Client: The target is a four helix bundle protein from a Gemmatimonadota bacterium: MPSYERFAAWKRSYELVLALYDATDEFPKNELYGLTSQTRRAGFSVVANIAEGSAKRGGREFARYLDIALGSLTEIEVALRLARDRGYVTNERWAELERLRNHAGVLTWRLYRAIRDGRRDQ

The starting nanobody, numbered sequentially along its chain, is: EVQLVESGGGLVQPGGSLRLSCAASGFKNNSGLMAWFRQAPGKEREGVSGISPVLGDTYYADSVKGRFTISSDNAKNTVYLQMNSLRPEDTAVYYCARTRYYIGETLDPSKYAYWGKGTLVTVSS

Predicted complex (target, then binder):
């Protein structure tokens, strides 16, 4: 199995990305190259950066990639807020997606802290 | 049309085993959670076990942990529940259910949008 799958941050982020693809399938067609594309790109950026960072030598590089992933998670928060305010998702669906995003964010932030402080090197 | 069809229920003696199957068809993708619920006479429906077919993560109610194993065969769009060391209190109608899309692991039946008709499991001497 790929080494990045051992991280809860990666697994919860991957589930978030799948949920974002499902949700953005329901966006209006005129958003295909707009909010749909932007949301999916931000989602992919999270999982890609965690995976790429986990393959780097040393915790300093891994932390740098995790910081990028955290930025993309914030971008997703904004995208979800906009989708809700535009009526593309219901309040209930928005709350479910935001819960997934926050869970992925908490785990990614904890991993970032552990790596930055040198504790992840067990 | 989306469909969930359970099979494998029956009568078994305490300590015995059964394997339930749930065949899913008509769904656009396999990202939704799949789970087993059960309802005994006079009781509320309760969660038994669930699985994320995409990543293979599994979760269990405390009452079945160690005795039941959920698994999936994604090529057949089928989820299984291997029930070992069965007890009389496991007697119930067992339902297969699926969420509309991925929503985080849960055994809350109100979160599941699609339901099978159920299969009866009776554990009795």

Consultant: Every structure and outcome here is a computed prediction, with no laboratory measurement behind it.

Client: The first variant has S to P at position 31, D to E at 57 and G to M at 104. The binder's S31 touches target L18 and D22, D57 pairs with target K11 and R12, and G104 grazes target L100. Is complex formation favoured or disfavoured?

Consultant: Neither, as predicted, so the start remains the incumbent, our running best. M104 meets target R99, L100 and H103, but P31 loses the hydrogen bond to D22 and E57 pairs only with K11. Gains and losses may cancel.

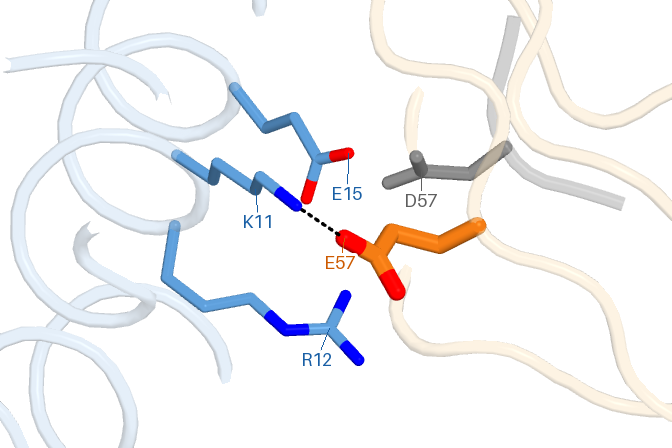
D to E at position 57 beside target K11, R12 and E15, with the old side chain gray, the new orange and the target blue. In every panel, a dashed line is a polar contact in that particular model; the text goes by what most predictions agree on, which may be fewer bonds.

Client: What's the verdict on D to W at position 57, the CDR2 acid bridging target K11 and R12?

Consultant: Unfavourable, with far weaker predicted binding. No reliable binding arrangement emerges. Tryptophan is bulky and uncharged, so it probably suits this basic patch poorly.

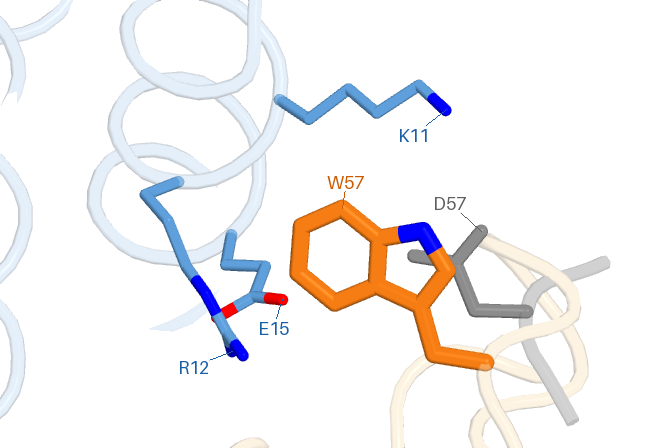
D to W at position 57, with target K11, R12 and E15.

Client: CDR2's L55 rests against target K11, Y14 and E15. Does L to V at position 55 make a stronger partner?

Consultant: No, a predicted equivalent, so leucine stays. The shorter valine loses Y14, perhaps offset by a new hydrogen bond from binder S52 to E15.

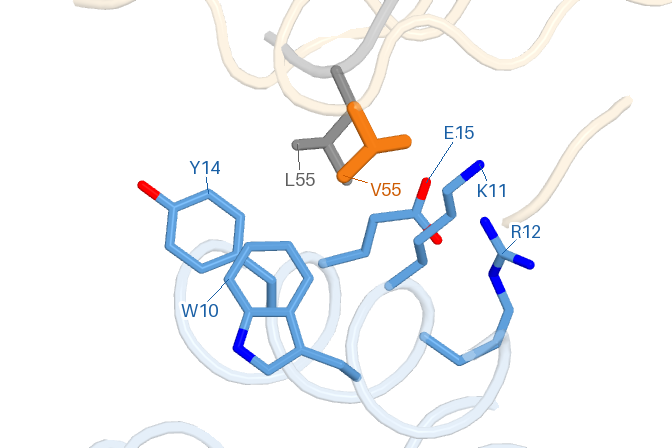
L to V at position 55, with target W10, K11, R12, Y14 and E15.

Client: Assume S to Y at position 31 and Y to Q at 102. CDR1's S31 contacts target L18 and D22, and CDR3's Y102 contacts target E15 and L100. Is binding predicted to drop?

Consultant: No, it's predicted to rise, making this the incumbent. Y31 lies against L18 and D22, keeping the hydrogen bond to D22. Q102 fits against target E15, L18 and A19 and adds a backbone hydrogen bond to D22. Fuller coverage of this patch may explain the gain, though neither substitution can be credited alone.

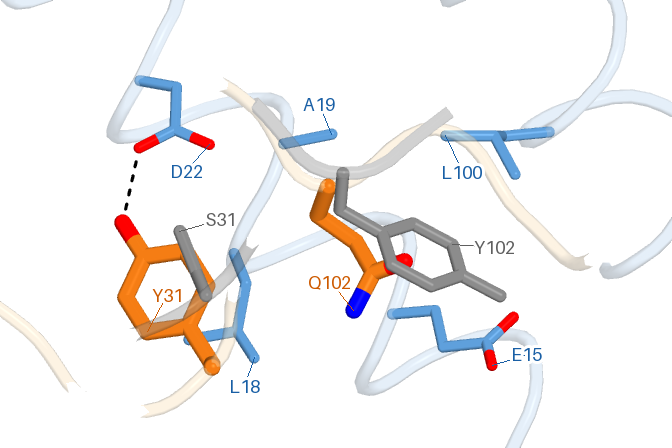
S to Y at position 31 and Y to Q at 102, with target E15, L18, A19, D22 and L100.

Client: CDR3's Y101 lies against target D22 and R93. Is complex formation favoured by Y to L at position 101?

Consultant: Strongly disfavoured, in the prediction. Leucine meets target A19 and E96 instead, and binder Y31 loses its hydrogen bond to D22. Tyrosine's ring may help seat the neighbouring contacts.

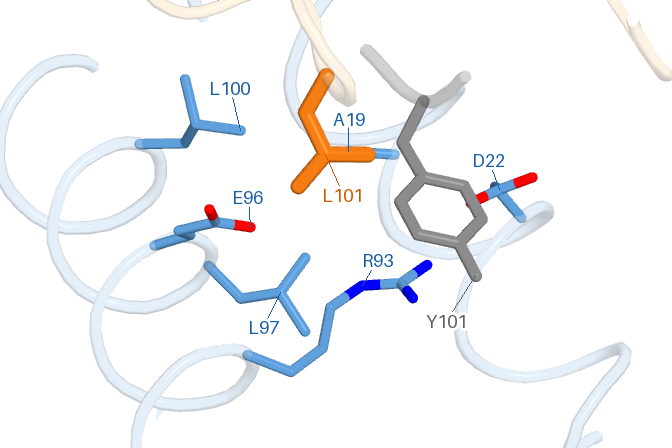
Y to L at position 101, with target A19, D22, R93, E96, L97 and L100.

Client: What's the verdict on Y to Q at position 101 with G to R at 104? Y101 spans target D22 and R93, while G104 brushes target E15 and L100.

Consultant: Unfavourable, with weaker predicted binding. Q101 keeps only D22, and R104 brings a positive charge beside target R99. Either could be responsible.

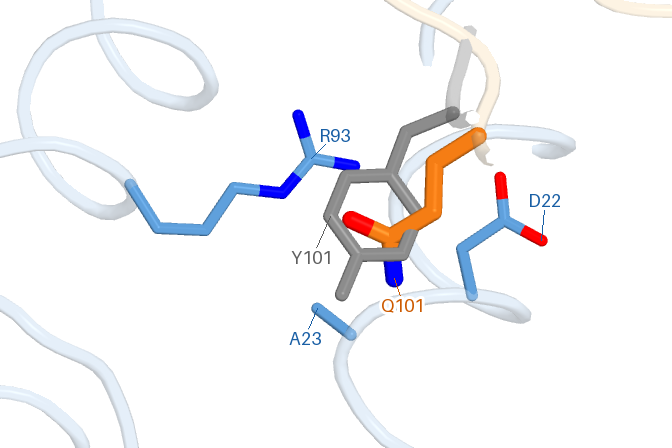
Y to Q at position 101, with target D22, A23 and R93.

Client: Does D to E at position 57 alone, at the salt bridges to target K11 and R12, give a stronger partner?

Consultant: No, an equivalent one is predicted, and the incumbent stands. Glutamate keeps both bridges, though it sits near the target's acidic E15. Charge seems to matter more than length.

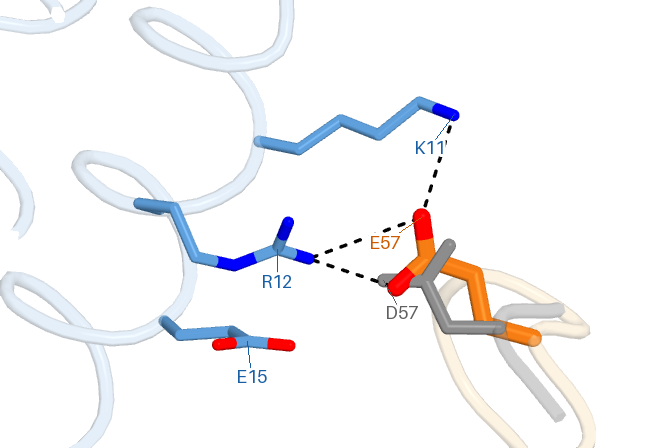
D to E at position 57, with target K11, R12 and E15.

Client: Assume Y to K at position 101 and Q to Y at 102. Y101 touches target D22 and R93, and Q102 target E15, L18, A19 and D22. Does predicted binding drop?

Consultant: Yes, sharply. K101 gains a salt bridge to target E26 but sits near the like-charged R93, while Y102 loses L18 and A19. Those costs probably outweigh the bridge.

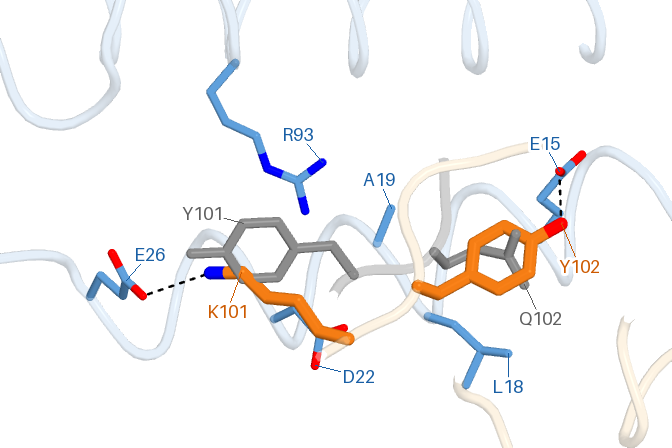
Y to K at position 101 and Q to Y at 102, with target E15, L18, A19, D22, E26 and R93.

Client: Is complex formation favoured by V to P at position 54 with Y to F at 101? V54 skims target Y14, and Y101 meets target D22 and R93.

Consultant: It's predicted to be disfavoured. F101 keeps both contacts and P54 stays marginal, but binder L55 loses a backbone hydrogen bond to target K11. The missing hydroxyl or a stiffer CDR2 may matter; the contacts don't settle it.

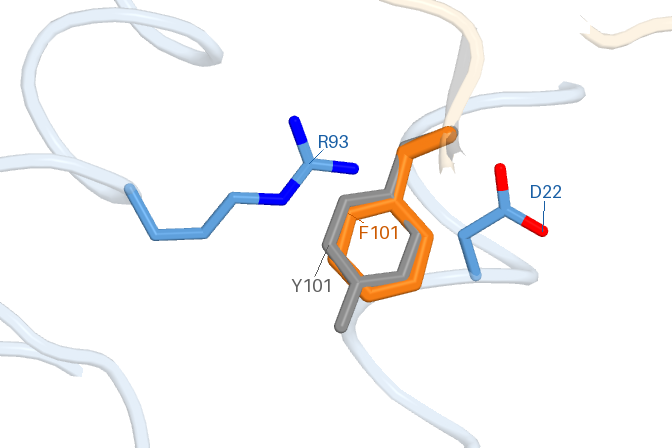
Y to F at position 101, with target D22 and R93.

Client: What's the verdict on Y to M at position 31 with Q to V at 102? Both current residues touch target L18 and hydrogen-bond to D22.

Consultant: Unfavourable, with weaker binding expected. Both replacements still touch L18, but M31 loses D22 and V102 loses target E15. Nonpolar side chains may serve this patch's acidic edges poorly.

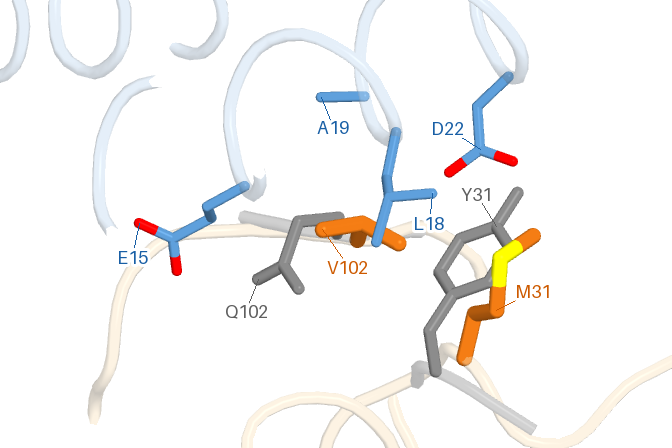
Y to M at position 31 and Q to V at 102, with target E15, L18, A19 and D22.

Client: Take N to K at position 29, L to F at 55 and D to E at 57. N29 has no lasting contact, L55 touches target K11, Y14 and E15, and D57 bridges target K11 and R12. Is this a stronger partner?

Consultant: Yes, a far stronger one in the prediction, and it becomes the incumbent. K29 forms a salt bridge with target D22, F55 extends the packing to target W10, and E57 keeps both bridges. Glutamate alone was neutral, so the added charge pair, the larger ring or both probably drive the gain.

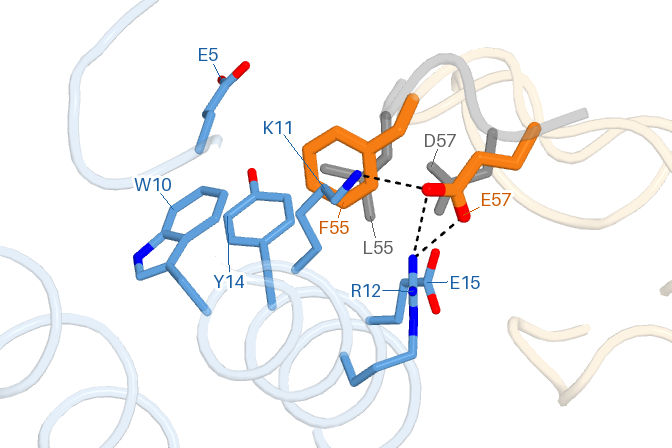
L to F at position 55 and D to E at 57, with target E5, W10, K11, R12, Y14 and E15.

Client: Assume Y to Q at position 101 and Q to I at 102. Y101 now hydrogen-bonds to target E26 besides touching D22 and R93, and Q102 covers target E15, L18, A19 and D22. Does predicted binding drop?

Consultant: Yes, steeply. Both new residues hydrogen-bond to R93, isoleucine through its backbone, but they give up E15, D22 and E26. Losing those acids likely costs more.

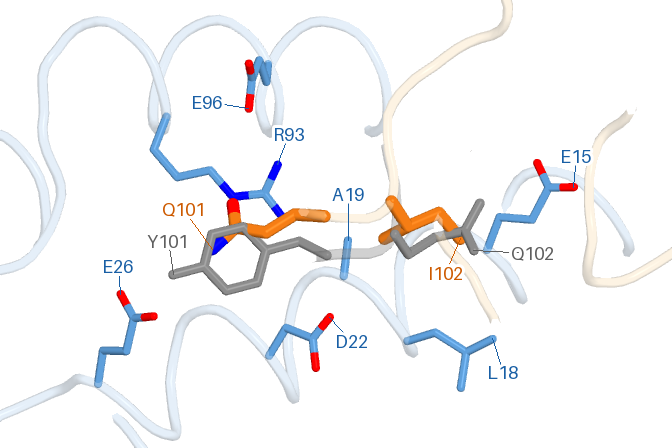
Y to Q at position 101 and Q to I at 102, with target E15, L18, A19, D22, E26, R93 and E96.

Client: Is complex formation favoured by Y to S at position 31, F to L at 55 and Q to Y at 102? Y31 and Q102 share target L18 and D22, while F55 covers target W10, K11, Y14 and E15.

Consultant: Heavily disfavoured, as modelled. With these starting residues restored, none of the three packs against W10, Y14 or L18. Binder K29 and E57 apparently cannot make up for that.

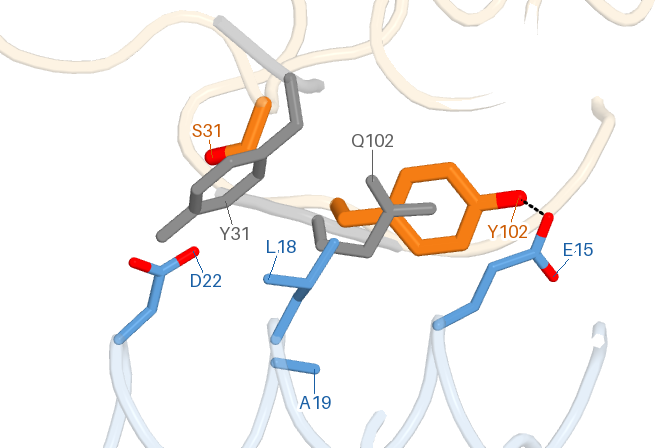
Y to S at position 31 and Q to Y at 102, with target E15, L18, A19 and D22.

Client: What's the verdict on Y to M at position 31 with G to L at 104? Y31 holds target L18 and D22, and G104 hardly reaches target L100.

Consultant: Unfavourable, with much weaker predicted binding. L104 gains packing on target R99, L100 and H103, but M31 loses D22, and binder Y101 loses D22 and E26. The new packing seems a poor trade.

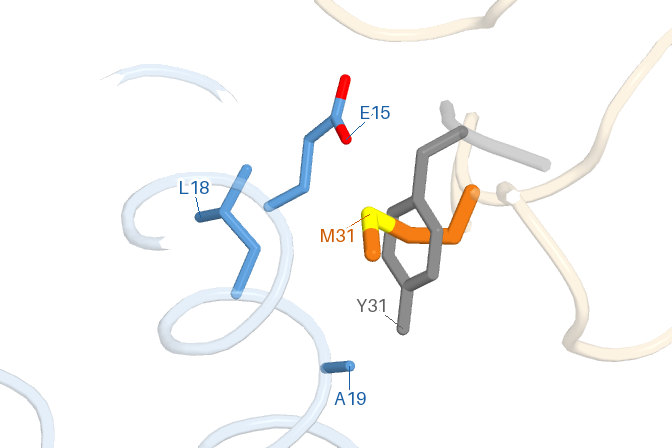
Y to M at position 31, the old binder overlaid on the new pose, with target E15, L18 and A19.

Client: E57 pairs with target K11 and R12. Does E to G at position 57 give a stronger partner?

Consultant: No, a far weaker one is predicted. Both bridges vanish, the binder shifts, and its Y101 loses target E26 and R93. As the tryptophan result also suggests, an acid here probably anchors the binder.

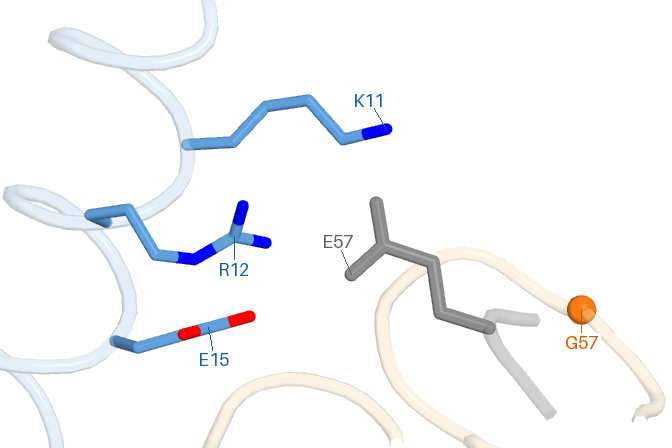
E to G at position 57, with target K11, R12 and E15.

Client: Assume P to I at position 53, a CDR2 residue with no persistent target contact. Is binding predicted to drop?

Consultant: No, it's predicted to rise, giving a new incumbent. Isoleucine makes no lasting contact either, so the contacts don't explain it. Removing proline might let the loop settle better.

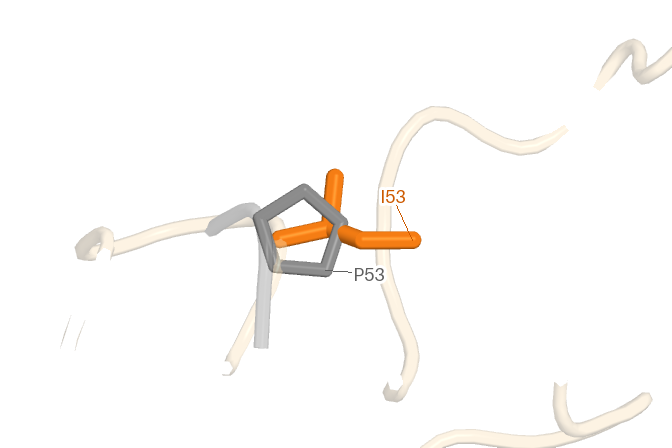
P to I at position 53, with no target residue near enough to draw.

Client: Is complex formation favoured by Y to R at position 101 with Q to L at 102? Y101 engages target D22, E26 and R93, and Q102 target E15, L18, A19 and D22.

Consultant: Strongly disfavoured, by prediction. R101 lies against the like-charged R93, L102 keeps just E15 and L18, and neither holds D22. Repulsion and lost hydrogen bonds plausibly both contribute.

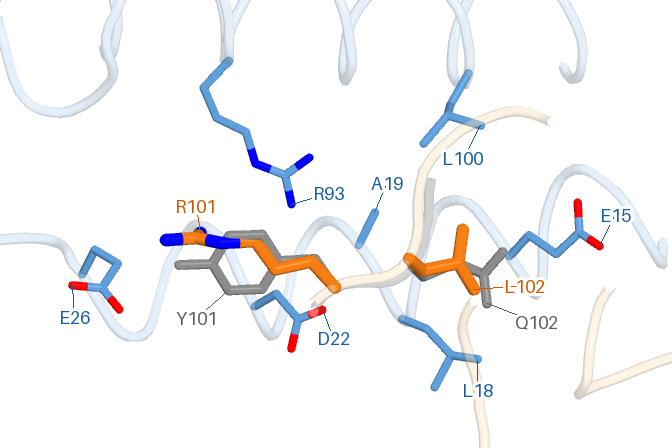
Y to R at position 101 and Q to L at 102, with target E15, L18, A19, D22, E26, R93 and L100.

Client: Which design is best overall?

Consultant: The incumbent carrying K29, Y31, I53, F55, E57 and Q102, predicted to bind far better than the start: EVQLVESGGGLVQPGGSLRLSCAASGFKKNYGLMAWFRQAPGKEREGVSGISIVFGETYYADSVKGRFTISSDNAKNTVYLQMNSLRPEDTAVYYCARTRYQIGETLDPSKYAYWGKGTLVTVSS

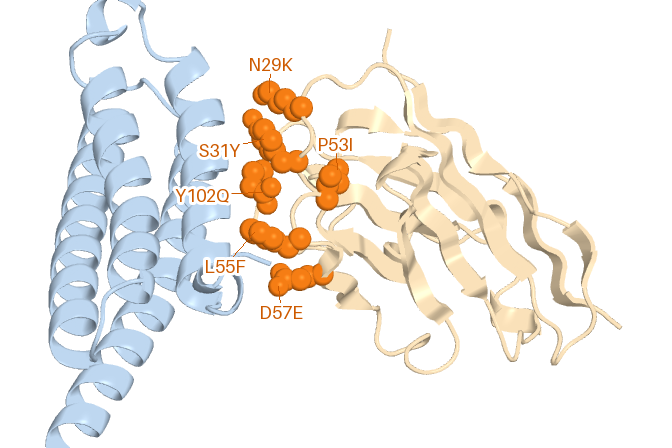
The final complex, target pale blue and binder pale orange, with side chains that differ from the start as orange spheres.

Client: What does this target want from a binder?

Consultant: The predictions favour an acid at binder position 57 for target K11 and R12, and tyrosine at 101 across target D22, E26 and R93. They also favour tyrosine at 31 and glutamine at 102 around target L18 and D22, lysine at 29 for D22, and phenylalanine at 55 against target W10 and Y14, though these four arrived in combinations. Isoleucine at 53 helps for unclear reasons.

They argue against removing the charge at 57, replacing Y101, placing positive side chains beside target R93 or R99, and trading hydrogen bonds to D22 for nonpolar bulk.